# Nanobody variants against *Subtercola* 3-hydroxyacyl-CoA dehydrogenase

Target, 3-hydroxyacyl-CoA dehydrogenase from *Subtercola*: MEPRVSEPHDTEPQGILESLTLSVLEVLAGVRDLDQMARWVSEDVYRHLMQRVVLSARARQVKGERFIRPTFTIGRTVHSEPAPGIIEGVVIVHGKARTRAVALRLERLESRWRASAINVL

Starting nanobody, numbered sequentially: EVQLVESGGGVVQPGGSLRLSCAASGFTFSIHISYWYRQAAGIERELIASIGALGSTKYVDSVKGRFTISRDNSENTMYLQMNSLRAEDTGLYYCAAFVFERRGGREYWGQGTLVTVSS

All structures and binding outcomes were computed rather than measured, and may be mistaken.

## 1. p.Glu107Asp

Glu107, in the binder's CDR3, formed a salt bridge with target Arg39. Shortening it to aspartate ranked better, and this variant became the template for further substitutions. The bridge persisted, and binder Ile31 gained contact with target Glu43, so the shorter acid may have improved the seating.

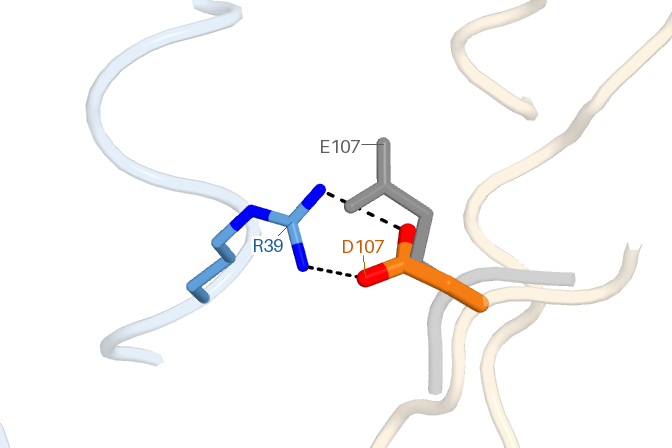
Substitution p.Glu107Asp is shown with the old side chain gray, the new one orange and target Arg39 blue. In every panel, a dashed line is a polar contact in that particular model; the discussion ignores those that don't recur across predictions.

## 2. p.Asp107Gly

Glycine replaced the binder aspartate that paired with target Arg39. The variant ranked far worse, and the template was kept. No reliable pose emerged, suggesting that the acid was an important anchor, although added loop flexibility could also have hurt.

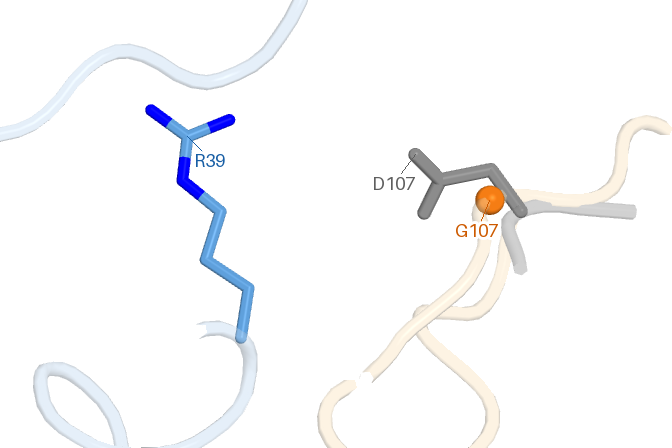
Substitution p.Asp107Gly is shown beside target Arg39.

## 3. p.Arg103Thr+p.Gly105Arg

In CDR3, Arg103 grazed target Leu109, while Gly105 lay at the edge of target Arg112 and Arg114. This pair ranked far worse than the template. The binder could not be placed confidently. Repulsion between its new arginine and the target's arginines was plausible, but neither substitution was tested alone.

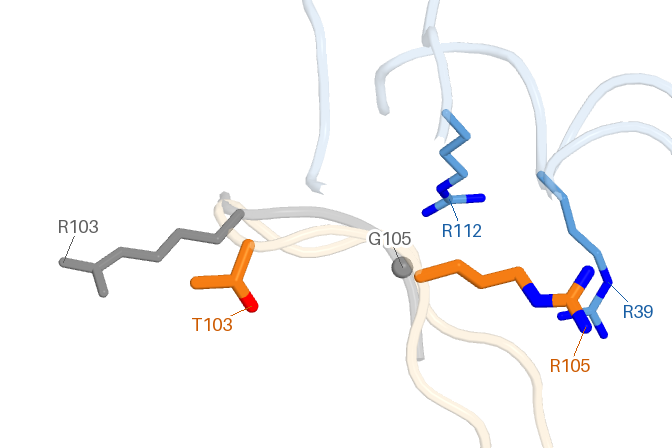
Variant p.Arg103Thr+p.Gly105Arg is laid onto the template's pose, with target Arg39 and Arg112.

## 4. p.Phe100Lys

The ring of CDR3 Phe100 rested against target Ala38, Ser42, Glu43 and Tyr46. With lysine there, the design ranked far worse. Lysine hydrogen-bonded to the target backbone at Ala38 and Val41 and touched Glu43, while binder Ile31 lost target Glu43 and Arg47. The polar bonds apparently could not replace broad aromatic packing.

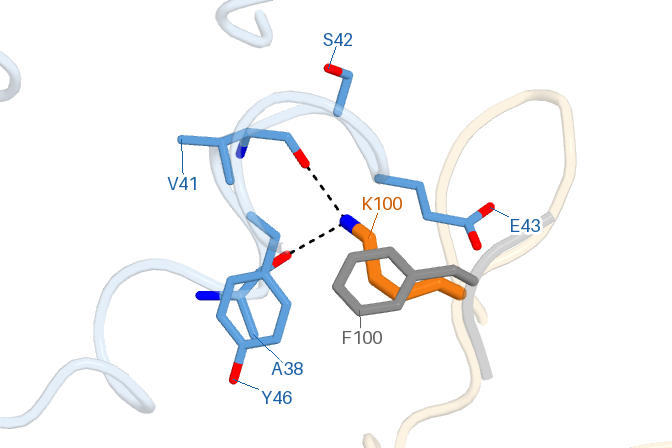
Substitution p.Phe100Lys is shown among target Ala38, Val41, Ser42, Glu43 and Tyr46.

## 5. p.Phe100Ile+p.Gly105Tyr

Isoleucine replaced the same ring, and tyrosine replaced binder Gly105 near target Arg112 and Arg114. The combination ranked far worse and yielded no dependable pose. Loss of the flat ring, crowding at the former glycine, or both may have been responsible.

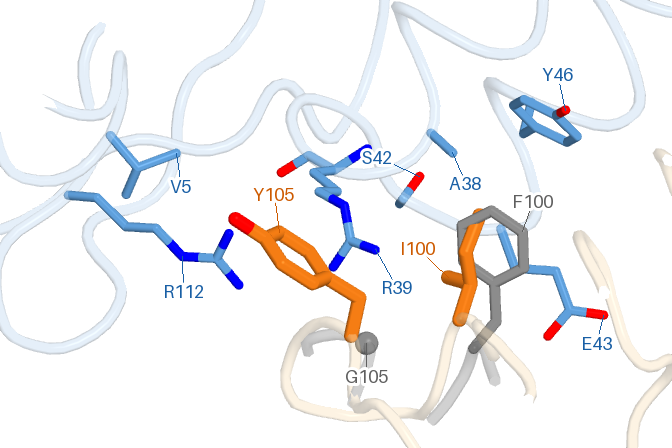
Variant p.Phe100Ile+p.Gly105Tyr is laid onto the template's pose, near target Ala38, Tyr46 and Arg112.

## 6. p.Phe98Ser

Phe98, also in CDR3, lay against target Ala38 and Arg39. Serine ranked far worse than the template. The binding mode became uncertain, probably because a small polar group could not cover the alanine and the arginine's aliphatic stem.

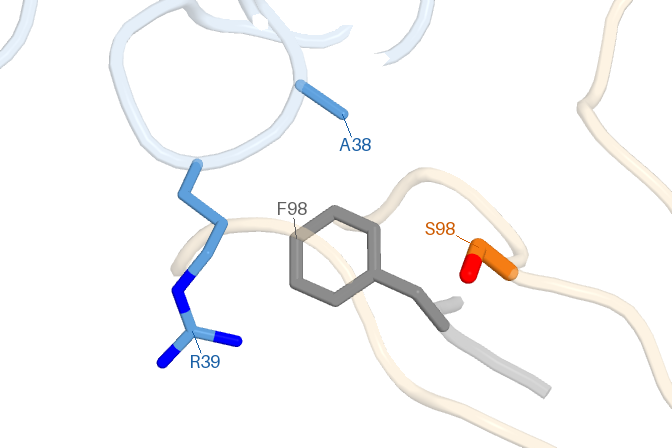
Substitution p.Phe98Ser is shown with target Ala38 and Arg39.

## 7. p.Ile31Trp

Ile31 of CDR1 contacted target Glu43, Arg47 and Met50. Tryptophan left the ranking essentially unchanged, and isoleucine was retained. The indole touched only target Met50, where its larger surface perhaps offset the lost contacts.

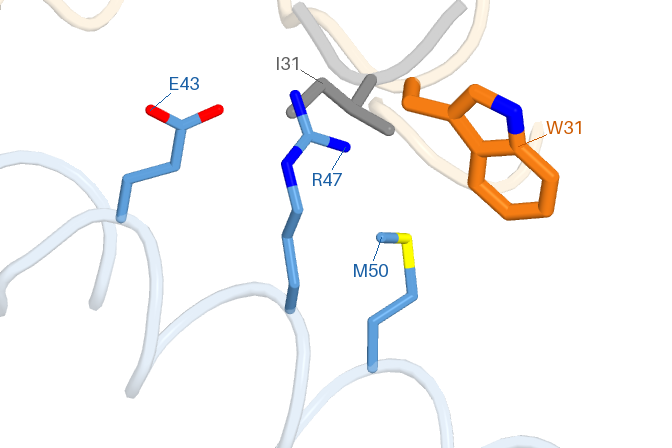
Substitution p.Ile31Trp is shown with target Glu43, Arg47 and Met50.

## 8. p.Ala53Tyr

In CDR2, Ala53 touched target Tyr46, and its backbone hydrogen-bonded to target Asp35. The tyrosine variant ranked worse. Its ring met target Tyr46 and Met50, with a hydrogen bond to Arg47. However, binder Ile31 lost target Glu43 and Arg47, and binder Leu54 lost target Leu34, suggesting that the added bulk displaced its neighbors.

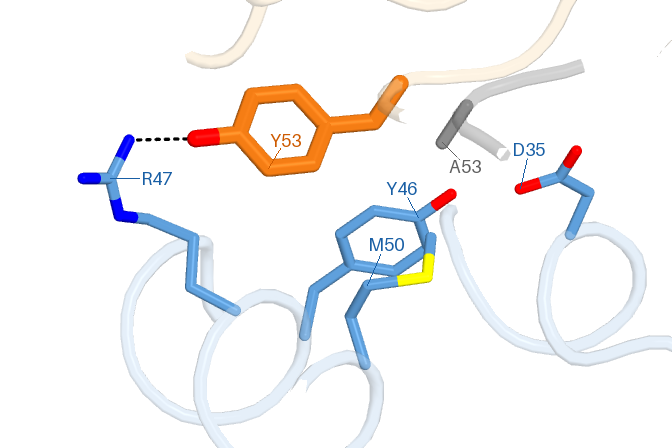
Substitution p.Ala53Tyr is shown among target Asp35, Tyr46, Arg47 and Met50.

## 9. p.Ile33Leu+p.Gly52Arg

CDR1 Ile33 sat against target Asp35, which CDR2 Gly52 only brushed. Together, the substitutions ranked worse. Leucine kept the contact and arginine formed a salt bridge to that aspartate, but binder Ala53 lost its backbone bond to it, and binder Leu54 left target Leu34. The rearrangement may have cost more than the charge pair returned.

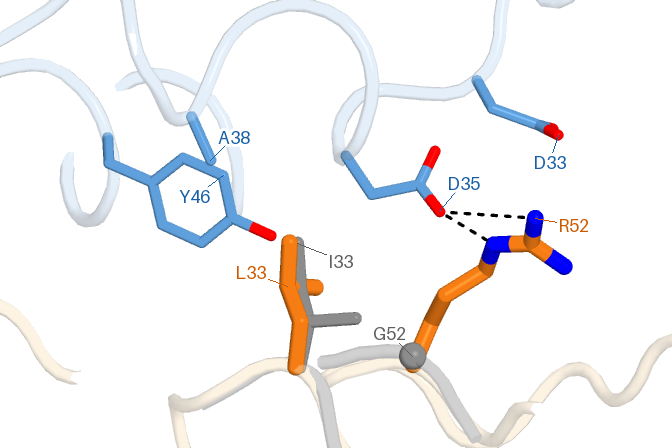
Variant p.Ile33Leu+p.Gly52Arg is shown with target Asp33, Asp35, Ala38 and Tyr46.

## 10. p.His32Ser

His32 in CDR1 had no persistent contact with the target. Serine ranked better and entered the template. It too made no steady contact, but binder Ser56 gained hydrogen bonds to target Asp33 and Asp35. Binder Ala53 traded its bond to target Asp35 for contact with Met50, and binder Ile31 lost target Glu43. The benefit was presumably indirect, through repositioned loops.

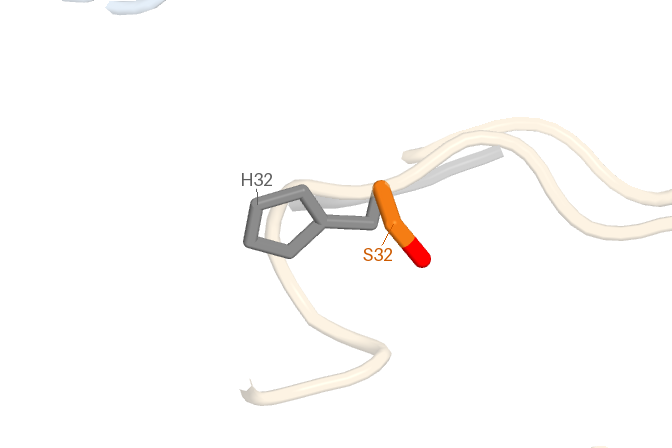
Substitution p.His32Ser is shown with no target residue near enough to draw.

## 11. p.Ile31Gln+p.Phe98Ile

Binder Ile31 now touched target Tyr46, Arg47 and Met50, while binder Phe98 covered target Ala38 and Arg39. Replacing both ranked far worse. No trustworthy pose was obtained, and the possible costs of adding polarity and removing a ring could not be separated.

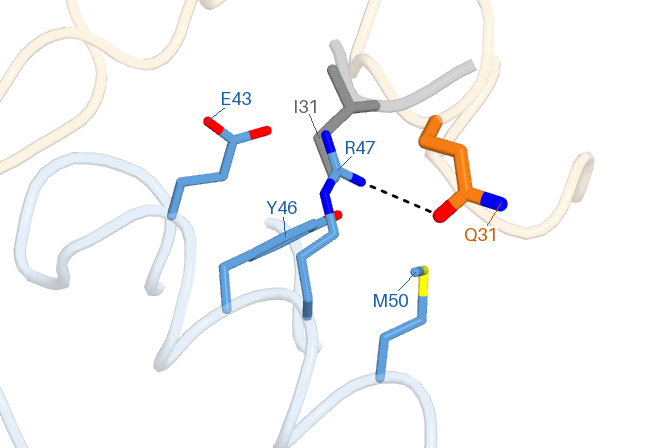
Substitution p.Ile31Gln is shown with target Glu43, Tyr46, Arg47 and Met50.

## 12. p.Phe98Met+p.Arg102Lys

Binder Phe98, over target Ala38 and Arg39, was changed along with CDR3 Arg102, whose backbone hydrogen-bonded to target Arg114. The result ranked far worse. Methionine kept both contacts, but lysine scarcely reached Arg114. Binder Leu54 lost target Leu34, and binder Ser56 lost its bond to target Asp35. A flexible chain may have mimicked the ring poorly, though either substitution could have contributed.

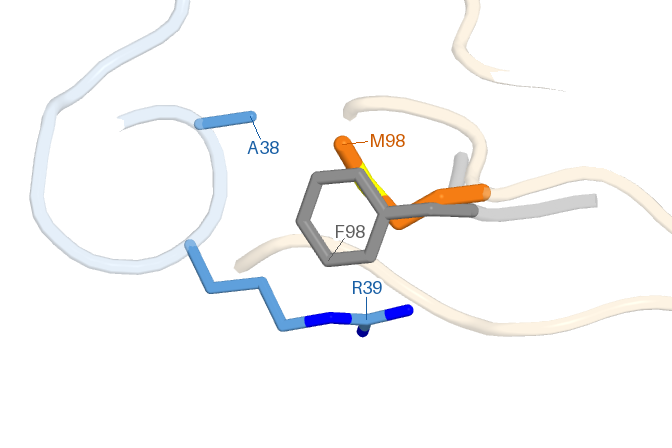
Substitution p.Phe98Met is shown beside target Ala38 and Arg39.

## 13. p.Ala53Gly+p.Phe98Tyr

Binder Ala53 contacted target Tyr46 and Met50, and binder Phe98 contacted target Ala38 and Arg39. This variant ranked better, and both substitutions joined the template. The glycine backbone hydrogen-bonded to target Tyr46, which binder Ile33 now also touched, and the new tyrosine lay against target Arg39. Binder Leu54, Ser56 and Arg102 lost their respective links to target Leu34, Asp35 and Arg114, which thus seemed dispensable. A closer CDR2 approach with a preserved CDR3 ring might explain the gain, but neither change was isolated.

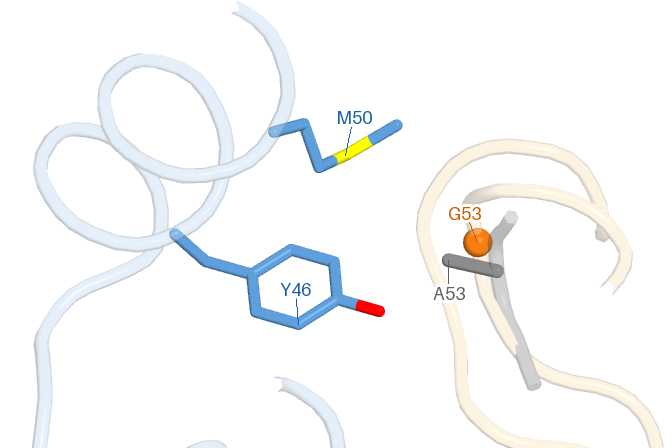
Substitution p.Ala53Gly is shown with target Tyr46 and Met50.

## 14. p.Ile31Tyr

In the updated template, Ile31 touched target Glu43, Tyr46 and Arg47. Tyrosine ranked worse. Only the Arg47 contact survived, suggesting that the ring fitted this patch less well than a compact branched chain.

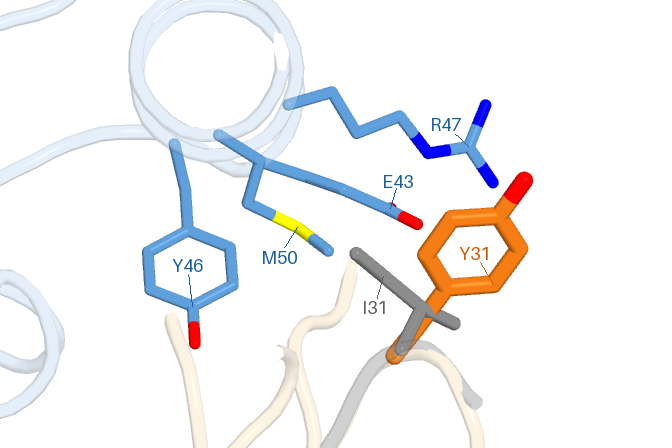
Substitution p.Ile31Tyr is shown among target Glu43, Tyr46, Arg47 and Met50.

## 15. p.Ile31Trp

Tryptophan again replaced binder Ile31, now against target Glu43, Tyr46 and Arg47. This time it ranked worse. The indole reached target Arg47 and Met50 but gave up Glu43 and Tyr46. Because it had been neutral in variant 7, tolerance for bulk probably depended on the surrounding loops.

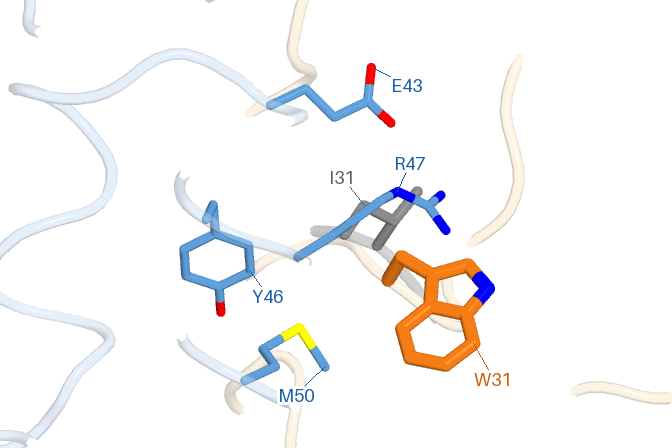
Substitution p.Ile31Trp is shown near target Glu43, Tyr46, Arg47 and Met50.

## 16. p.Gly53Val+p.Phe100Leu

Binder Gly53 bonded through its backbone to target Tyr46, and binder Phe100 spanned target Ala38, Ser42, Glu43 and Tyr46. The double substitution ranked far worse, with no convincing pose. Valine may have crowded CDR2, leucine may have underfilled the ring's site, or both.

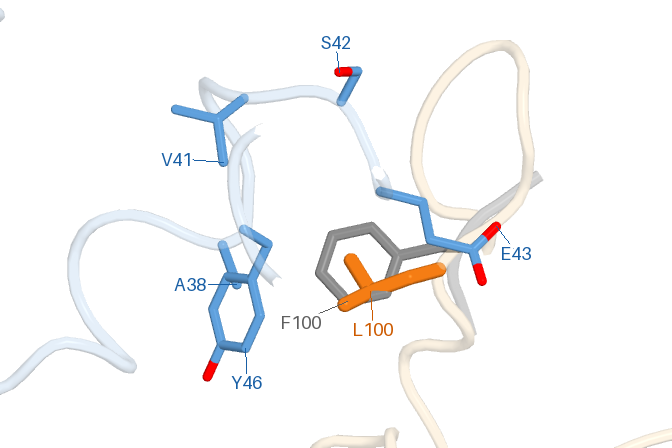
Substitution p.Phe100Leu is shown among target Ala38, Val41, Ser42, Glu43 and Tyr46.

## 17. p.Gly104Val

Gly104 of CDR3 lightly touched target Leu109 and Arg114. Valine ranked about level with the template and was not adopted. It contacted target Leu109, Glu110 and Arg114. Binder Arg103 gained a backbone-to-backbone hydrogen bond with target Glu43, and binder Arg106 a salt bridge with target Glu110. Meanwhile, binder Ile31 lost target Tyr46, and binder Ile33 and Phe100 lost target Ala38, so peripheral gains apparently balanced central losses.

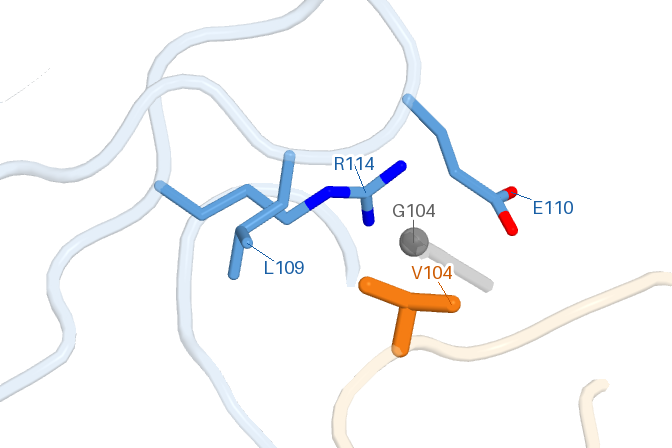
Substitution p.Gly104Val is shown with target Leu109, Glu110 and Arg114.

## Final design and predicted preferences

The best design was variant 13, carrying p.His32Ser+p.Ala53Gly+p.Phe98Tyr+p.Glu107Asp. It ranked far better than the start, and its interface was predicted with confidence.

Final sequence: EVQLVESGGGVVQPGGSLRLSCAASGFTFSISISYWYRQAAGIERELIASIGGLGSTKYVDSVKGRFTISRDNSENTMYLQMNSLRAEDTGLYYCAAYVFERRGGRDYWGQGTLVTVSS

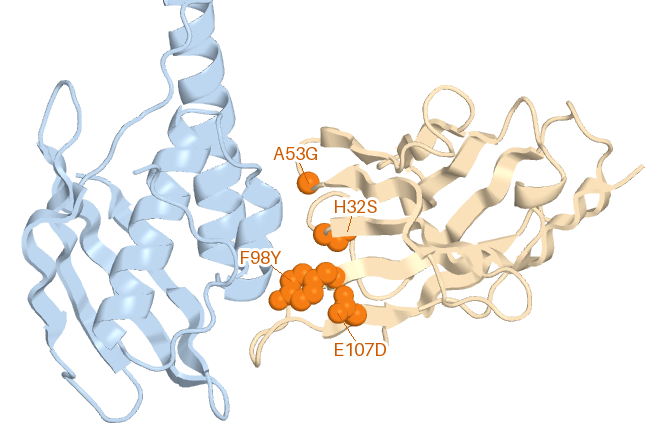
The final complex is shown with the target pale blue, the binder pale orange and side chains that differ from the start as orange spheres.

The predictions favored a binder that covered the largely helical target stretch from Asp33 to Val54. Around target Arg39, they favored an acid at binder position 107, preferably aspartate, and an aromatic ring at 98. Around target Glu43 and Tyr46, they favored phenylalanine at binder position 100, compact isoleucine at 31 and a minimal residue at 53, with serine at 32 helping indirectly.

Supporting contacts, not tested individually, joined binder Ile33 to target Asp35, Ala38 and Tyr46, and binder Leu54 to target Met50 and Val53. Binder Tyr35 hydrogen-bonded to target Arg39, and binder Lys58 formed a salt bridge with target Asp33.

The predictions disfavored removing the binder's acid at 107 or either ring at 98 and 100, and placing large aromatics at 53 or, in the final template, 31. Extra hydrogen bonds and salt bridges brought no advantage when central packing was lost.